# Mutating a minibinder against a bacterial carbonic anhydrase

The surface this binder covers on a bacterial carbonic anhydrase is a patchwork. A loop near the N-terminus offers an asparagine and a phenylalanine, a leucine lies close to a pair of arginines, and a short acidic stretch sits near the C-terminus.

The target sequence: MPEIIPVNFRSDILPEYRGTSVESLLEYHNLGRAIGTMPAPQMLIGMCMDSRKSLRIPNDFAFVLRTAGANMRDNEFRISYAIAVGGVRTIVLIAHTDCGMARLEQSREKFIEGLMGAAGWDESRAVKHFEESAPKFGMRDEVEFVLREAARLRAIYPRINVVPLLYRVEDDLLYQLKA

The starting 94-residue minibinder: NLAEEEKELGRQIRRLAAEAEDGGRVPLKKSKFTSAEEAIKFFKKYGVDIEKDKDFQTALEKLLRLLLKNPGDLKVFEEIKKTYKKLKKDFESN

The two are predicted to dock like this:
């Protein structure tokens, strides 16, 4: 079982993050510590598009990709660009609790009916779209997924520091993850 | 509601504890709002010992732990909030 490690105090920050931009993010969001002006983005953040996330990200601190449940599928060119041209050496993946992708089948009818009613799709098109997309974006568990996604990105970019974190919508805090 | 107030107080305590850490270990001492003796008595009521570490950072850290340990307890929440406010005023007066 992966450990979910809170950050209530600076001493809770894992040793591997101390002195890095990951520490800065944790201190900024969880502890309210100000971050000074940065000459360039310090990381690429991949996180869910869910609007309930009140994650604080300092201005100009990061490139940000908003995805379905921090799933970085189909973003490889943008990730490569951030590394090669943007100078990024750290990728932070932020999963969140109560993720719609972990309960995607529960939204099946609403997805289909919503596309029909709001976007003018016929039923067969909406059904096909859900059927083809759900296996690609659905997940059983937010923490297990983000750990697996981090490992996947590490395999693609072996010299890049890829850090999985959890945002809990229940308390609006970031949590560290140990496999 | 109480759960939302507990989350907000937790954020405030975390922030002030971080500020206290940045400023070095500022001792609790006789002050306008809270003394070291009053802090020890408050924590002892809840089984928390701070006698060896009488500083703002330690007091605030232990206060947060007490808040997290007692979710939904209005009486404990109100006492923690009152103690936090006194500690904050004393700290900011240094």
């Amino acid at each position: 079982m992966p450990e979910i490690i809170p950050v209530n105090f600076r001493s809770d920050i894992l040793p591997e993050y101390r002195g890095t931009s990951v520490e800065s993010l944790l201190e900024y969001h969880n502890l309210g510590r100000a971050i000074g002006t940065m000459p360039a983005p310090q990381m690429l953040i991949g996180m869910c598009m869910d609007s309930r996330k009140s994650l604080r990200i300092p201005n100009d601190f990061a490139f940000v990709l908003r995805t379905a449940g921090a799933n970085m599928r189909d973003n490889e060119f943008r990730i490569s660009y951030a590394i090669a041209v943007g100078g990024v050496r750290t990728i932070v993946l932020i999963a969140h609790t109560d993720c719609g992708m972990a309960r995607l089948e529960q939204s099946r009818e609403k997805f289909i009916e919503g596309l029909m009613g709001a976007a003018g799709w016929d039923e067969s098109r909406a059904v096909k779209h859900f059927e083809e997309s759900a296996p690609k974006f659905g997940m059983r568990d937010e923490v297990e997924f983000v750990l697996r996604e981090a490992a996947r990105l590490r395999a693609i970019y072996p010299r890049i520091n890829v850090v999985p974190l959890l945002y809990r919508v229940e308390d609006d805090l970031l949590y560290q993850l140990k496999a | 509601n109480l759960a939302e107030e507990e989350k907000e107080l937790g954020r405030q305590i975390r922030r002030l504890a971080a500020e206290a850490e940045d400023g070095g270990r500022v001792p609790l001492k006789k002050s306008k709002f809270t003394s070291a003796e009053e802090a020890i008595k408050f924590f002892k009521k809840y089984g928390v010992d701070i006698e060896k570490d009488k500083d703002f950072q330690t007091a605030l850290e232990k206060l947060l732990r007490l808040l997290l340990k007692n979710p939904g307890d209005l009486k404990v929440f109100e006492e923690i909030k009152k103690t936090y406010k006194k500690l904050k005023k004393d700290f900011e007066s240094n």

Along the binder's first helix, K7 meets the acidic stretch at target E170, D171 and D172, R14 reaches target N8, L31 and L173, and E21 and D22 sit against target R10. From the third helix, binder E61, L64 and R65 gather around target F9.

Each step mutates the running best and is compared with it. All structures and effects come from comparing computer predictions, and none is measured.

## Step 1: K7->I, R14->H, A18->I

What do two isoleucines and a histidine do in the first helix? Predicted affinity decreases sharply, and the binder has no reliable placement. Binder K7 originally forms a salt bridge with target D172 and a hydrogen bond to the target's E170 backbone. Isoleucine's side chain can make neither, though the other mutations may contribute. The starting design remains the running best.

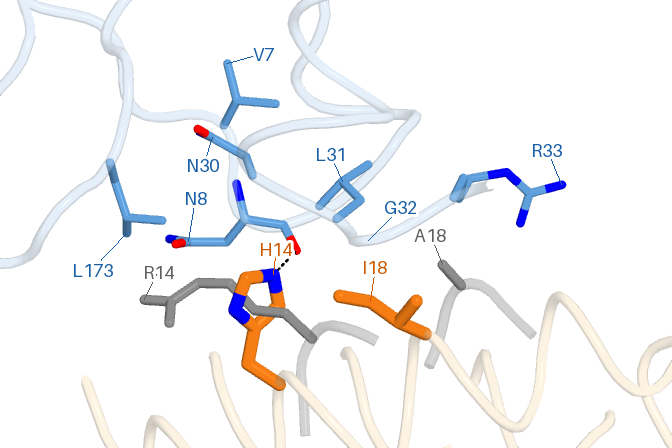
R14->H and A18->I near target N8, L31 and R33, with old side chains gray, new ones orange and target residues blue. These views use one predicted model apiece and draw its polar contacts as dashes; only those that persist from model to model count as bonds in the text.

## Step 2: L64->D, R65->K

How does the third helix respond to aspartate and lysine? The result is a large decrease in predicted affinity. Binder L64 and R65 normally rest against target F9, with L64 also touching target N8. The new contacts are uncertain, but a carboxylate is probably a poor partner for that hydrophobic ring.

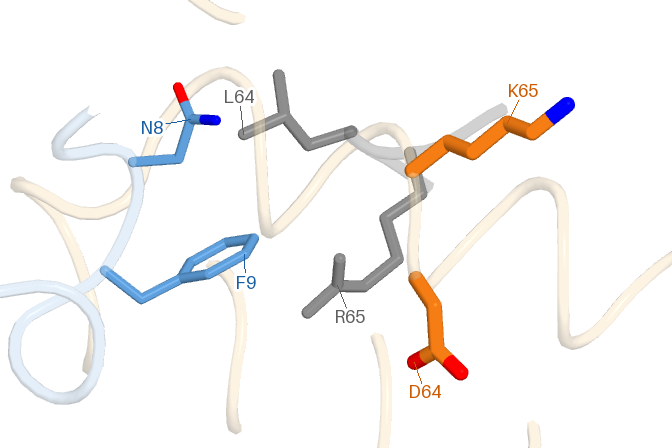
L64->D and R65->K overlaid on the earlier pose, beside target N8 and F9.

## Step 3: K7->H, R11->W, L64->E

What if both helices change together? Predicted affinity drops steeply, with no clear binding mode. Binder R11 only grazes target D171 and D172, so the likelier costs are losing binder K7's charge there and putting an acid beside target F9.

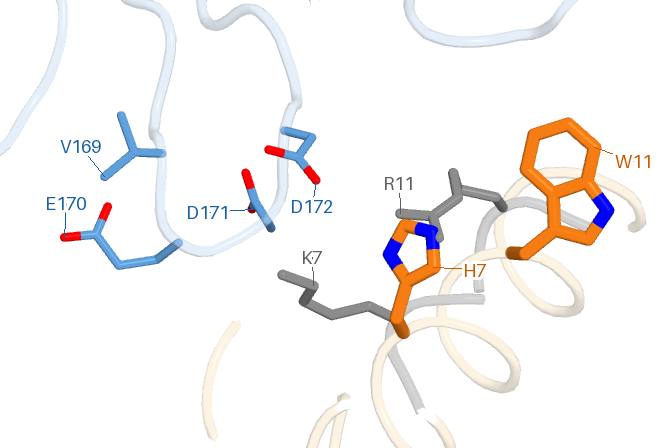
K7->H and R11->W on the earlier pose, near target E170, D171 and D172.

## Step 4: R14->S, E21->D

What comes of shortening two first-helix side chains? Predicted affinity falls a long way, and the pose is unresolved. Binder R14 hydrogen-bonds to target N8 and lies against target L31 and L173, while binder E21 leans on target R10. The shorter replacements may not reach these partners.

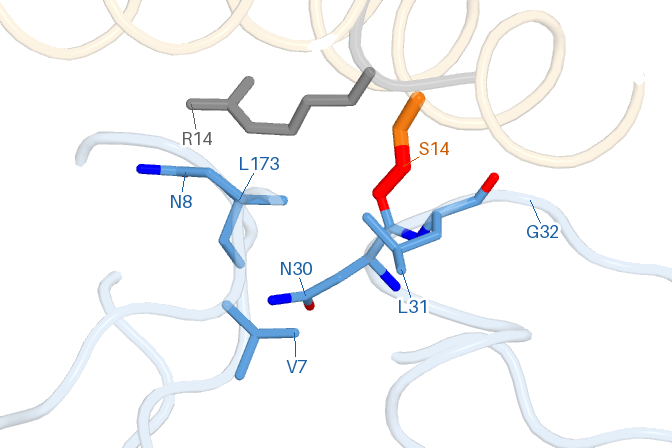
R14->S among target N8, L31 and L173.

## Step 5: K7->R, R14->D, L68->I

How does a charge reversal fare alongside two conservative swaps? Predicted affinity decreases greatly, leaving no trustworthy pose. Binder position 7 stays positive and binder L68 only brushes target N8, so suspicion falls on R14->D, which gives up both length and hydrogen-bond donors.

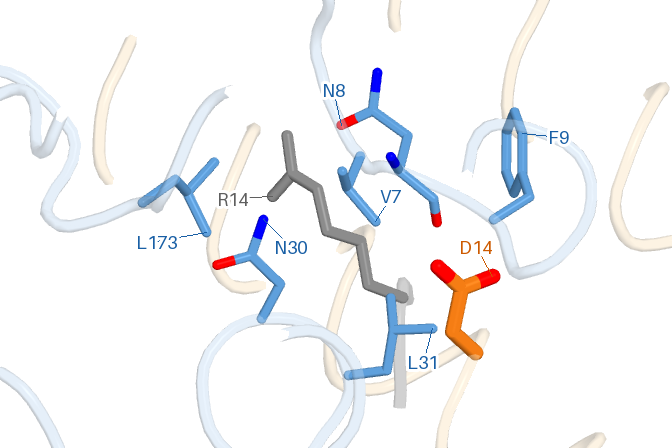
R14->D overlaid on the earlier pose, near target N8, L31 and L173.

## Step 6: D22->S, L64->V, R65->L

What happens when two charges go and a leucine shrinks? Predicted affinity decreases, though less severely than in earlier steps. Binder position 22 trades its salt bridge with target R10 for a hydrogen bond to target R33. Binder V64 and L65 both touch target F9, but valine misses target N8. A new contact between binder R15 and target G32 apparently does not make up the difference.

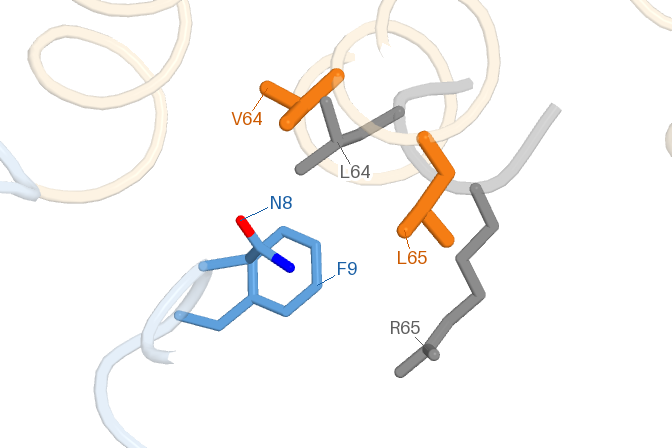
L64->V and R65->L beside target N8 and F9.

## Step 7: A18->E, T34->S, A39->S

What about a glutamate in the first helix, with serines in a loop and the second helix? Predicted affinity is much lower, and the placement is uncertain. Of these binder residues, only A18 reaches the target, skimming its R10 and L31. A charge beside that leucine may be costly, or the serines may disturb the fold.

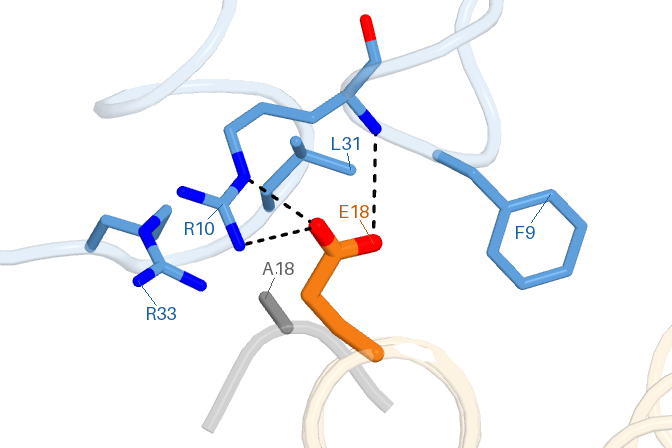
A18->E near target R10, L31 and R33.

## Step 8: E21->W, E61->M, L68->T

How does the design take two new hydrophobic residues and a threonine? It suffers a large decrease in predicted affinity and has no dependable pose. Binder E21 and E61 originally touch target R10 and F9, respectively. Losing an acid near that arginine could matter, but this step cannot isolate it.

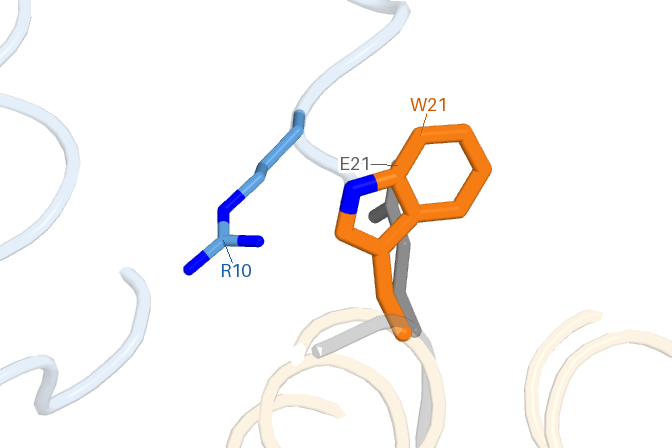
E21->W on the earlier pose, beside target R10.

## Step 9: R11->Y, E61->L

What follows when tyrosine and leucine replace two charged residues? Predicted affinity drops sharply. Leucine looks a reasonable neighbor for target F9, and binder R11 has little direct contact to lose. Without a credible new pose, the contacts offer no explanation.

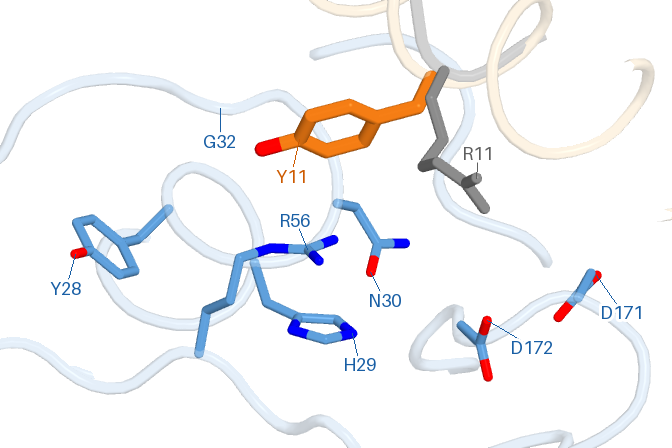
R11->Y near target R56, D171 and D172.

## Step 10: R11->Y, E61->Y

And with tyrosine at both positions? Predicted affinity again decreases steeply, this time with a readable pose. Binder Y61 keeps the contact with target F9 and binder Y11 meets target R56, but binder K7 loses its salt bridge to target D172. Both steps remove R11, whose charge may complement the acidic stretch from a distance.

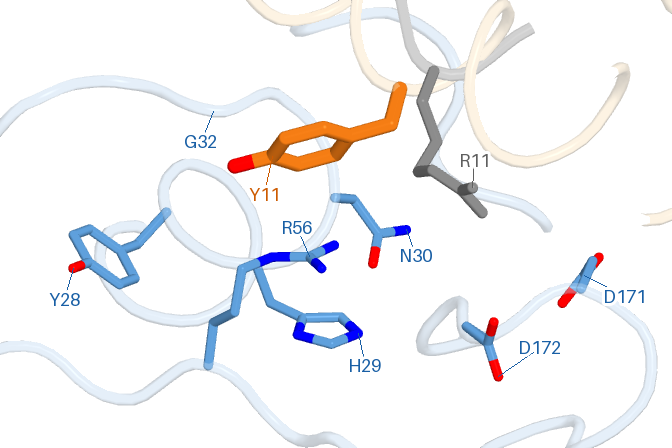
R11->Y with target G32, R56 and D172.

## Step 11: K7->Y, E61->I

What do tyrosine in the first helix and isoleucine in the third bring? They bring a large fall in predicted affinity and no settled pose. Tyrosine can donate a hydrogen bond but lacks lysine's charge for target D172. The change beside target F9 may also count.

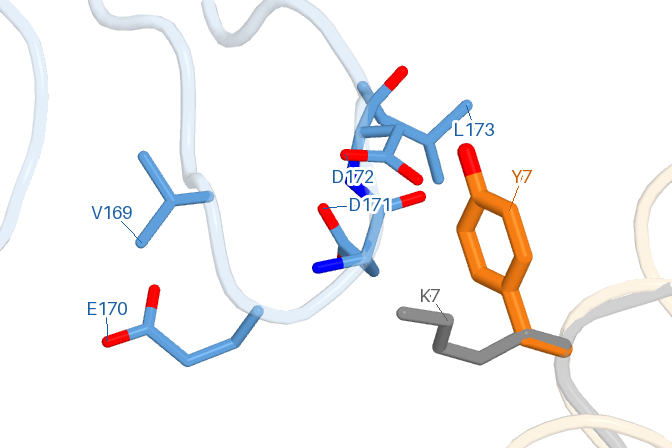
K7->Y overlaid on the earlier pose, near target E170, D171 and D172.

## Step 12: K7->E, E21->F

What if lysine turns acidic and glutamate turns aromatic? Predicted affinity decreases heavily. The complex cannot be modelled with confidence, but binder E7 would probably repel the target's acidic stretch, and binder F21 offers target R10 no opposite charge.

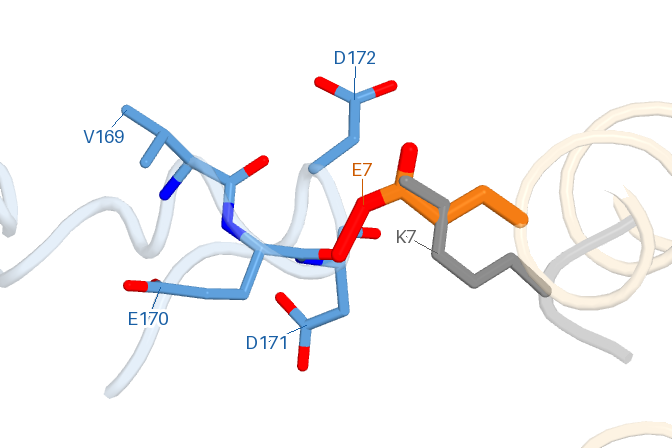
K7->E near target E170, D171 and D172.

## Step 13: L64->A, R65->L

Does it matter if the leucine moves one place along the third helix? Yes, predicted affinity falls sharply. Binder A64 loses steady contact, while binder L65 covers target N8 and F9.

The effects spread. Binder K7 gains contacts with target V169 and E170 but loses its salt bridge, binder R14 stops packing against target N8, and binder R15 approaches the like-charged target R56. This suggests that L64 helps seat the whole binder.

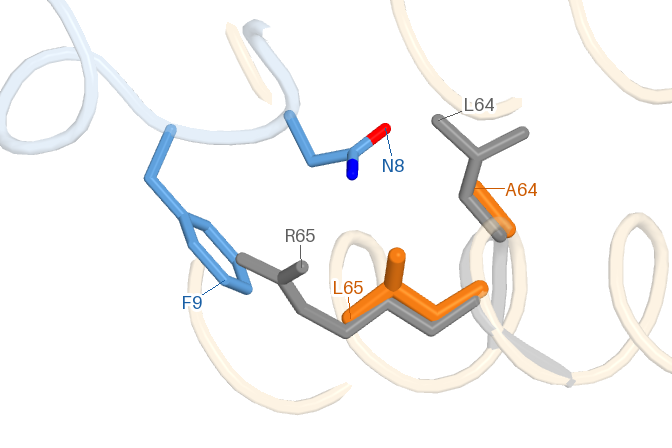
L64->A and R65->L beside target N8 and F9, with the old binder laid onto the new pose.

## Step 14: K7->N, R11->S, R14->M

How does the first helix do with three fewer positive charges? Predicted affinity is far lower, and no clear pose emerges. Attraction to the acidic stretch probably weakens, and methionine cannot donate arginine's hydrogen bond to target N8. The starting design is still the running best.

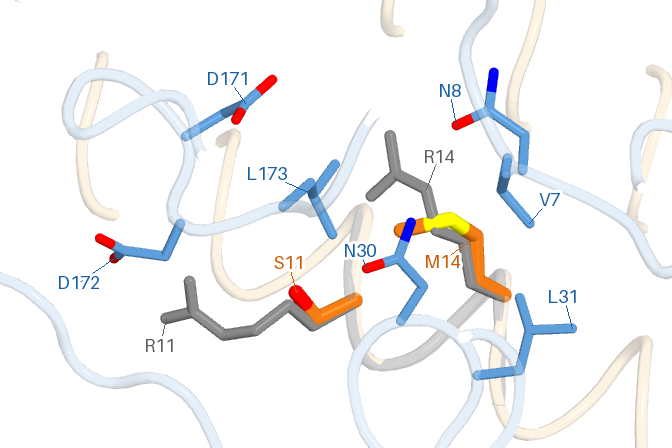
R11->S and R14->M on the earlier pose, near target N8, L31 and D172.

## Step 15: A18->F, L74->K

What do phenylalanine in the first helix and lysine in the fourth do? Predicted affinity increases. Where binder A18 only skims target R10 and L31, F18 nestles against target R10, E27, L31 and R33. The ring plausibly fills space between the leucine and the carbon stems of those charged residues. Binder position 74 has no steady contact before or after, so F18 is the likelier cause, though it is not tested alone. Both mutations enter the running best.

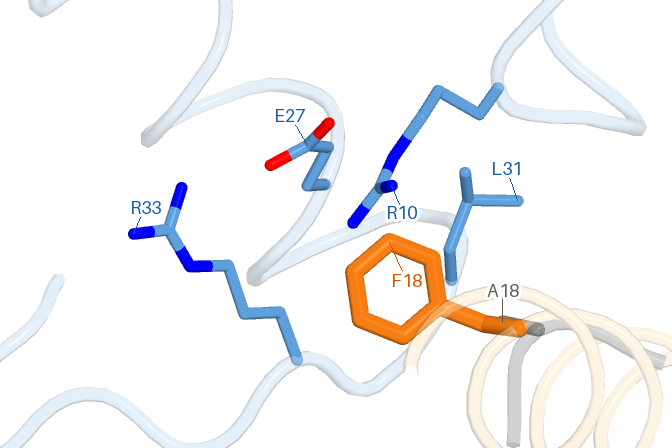
A18->F among target R10, E27, L31 and R33.

## Step 16: R14->Y, F18->Y, L64->M

How do two tyrosines and a methionine compare? Predicted affinity decreases greatly, and the placement becomes unreliable. A rigid ring may not reproduce binder R14's bond to target N8, and binder Y18 adds a polar hydroxyl near target L31. Methionine may also fit target F9 differently.

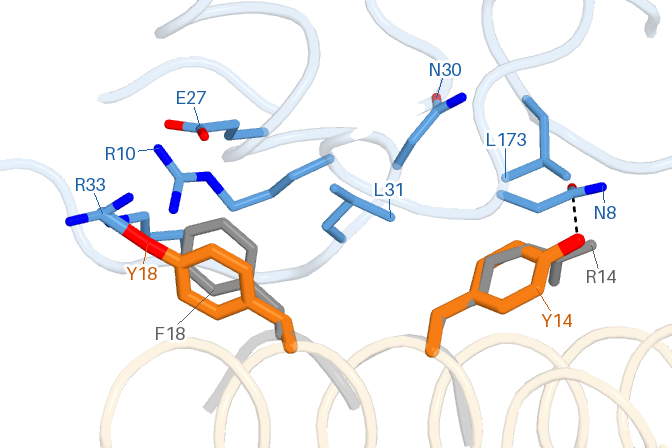
R14->Y and F18->Y near target N8, R10, E27 and L31.

## Step 17: R14->K, F18->L, E61->A

What happens with three smaller side chains? Predicted affinity takes a large drop, with no convincing pose. Lysine keeps the charge and leucine stays hydrophobic, so shape may matter around target N8 and L31. Trimming binder E61 beside target F9 is another possible cost.

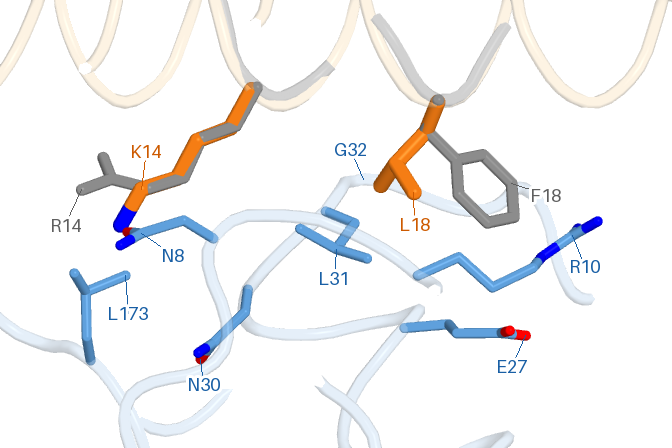
R14->K and F18->L on the earlier pose, near target N8, R10 and L31.

## Step 18: D22->E, K32->V, I50->L

What about a longer acid in the first helix, plus two loop mutations? Predicted affinity increases, and all three join the running best. Binder D22's salt bridge to target R10 disappears, and none of the new residues touches the target steadily. Binder R15 gains contact with target G32, but it also does so in step 6, so the contacts leave this gain unexplained.

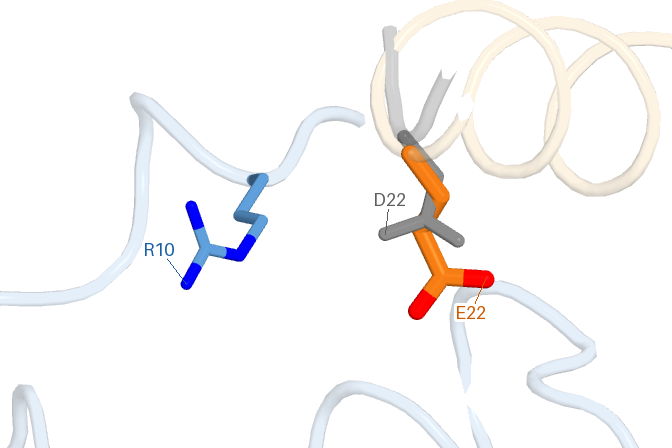
D22->E near target R10.

## The resulting design

The overall best carries A18->F, D22->E, K32->V, I50->L and L74->K. Its predicted affinity is far above that of the starting design, and its modelled interface is confident.

Its sequence: NLAEEEKELGRQIRRLAFEAEEGGRVPLKKSVFTSAEEAIKFFKKYGVDLEKDKDFQTALEKLLRLLLKNPGDKKVFEEIKKTYKKLKKDFESN

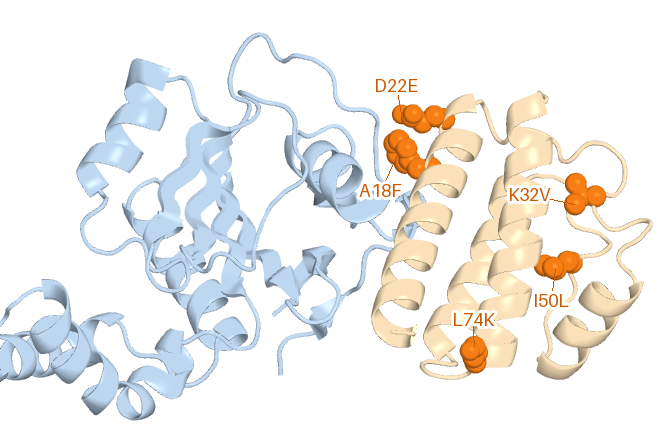
The final complex, with the target pale blue, the binder pale orange and side chains that differ from the start as orange spheres.

## What this target wants from a binder

Every step combines mutations, so these preferences are inferences. On the binder's first helix, the predictions favor a positive side chain at position 7 facing target E170 and D171, and arginine at 14 spanning target N8 and L31. They also favor phenylalanine at 18 among target R10, E27, L31 and R33, and glutamate at 21 against target R10. A salt bridge from binder position 22 appears dispensable.

On the third helix, they favor leucine at 64 against target N8 and F9, with binder E61 and R65 flanking the ring. Designs with more hydrophobic residues at those flanks all lose predicted affinity.

The predictions argue against acids at binder positions 7, 14, 18 and 64, against removing the charge of R11, and against replacing R14 or shrinking L64.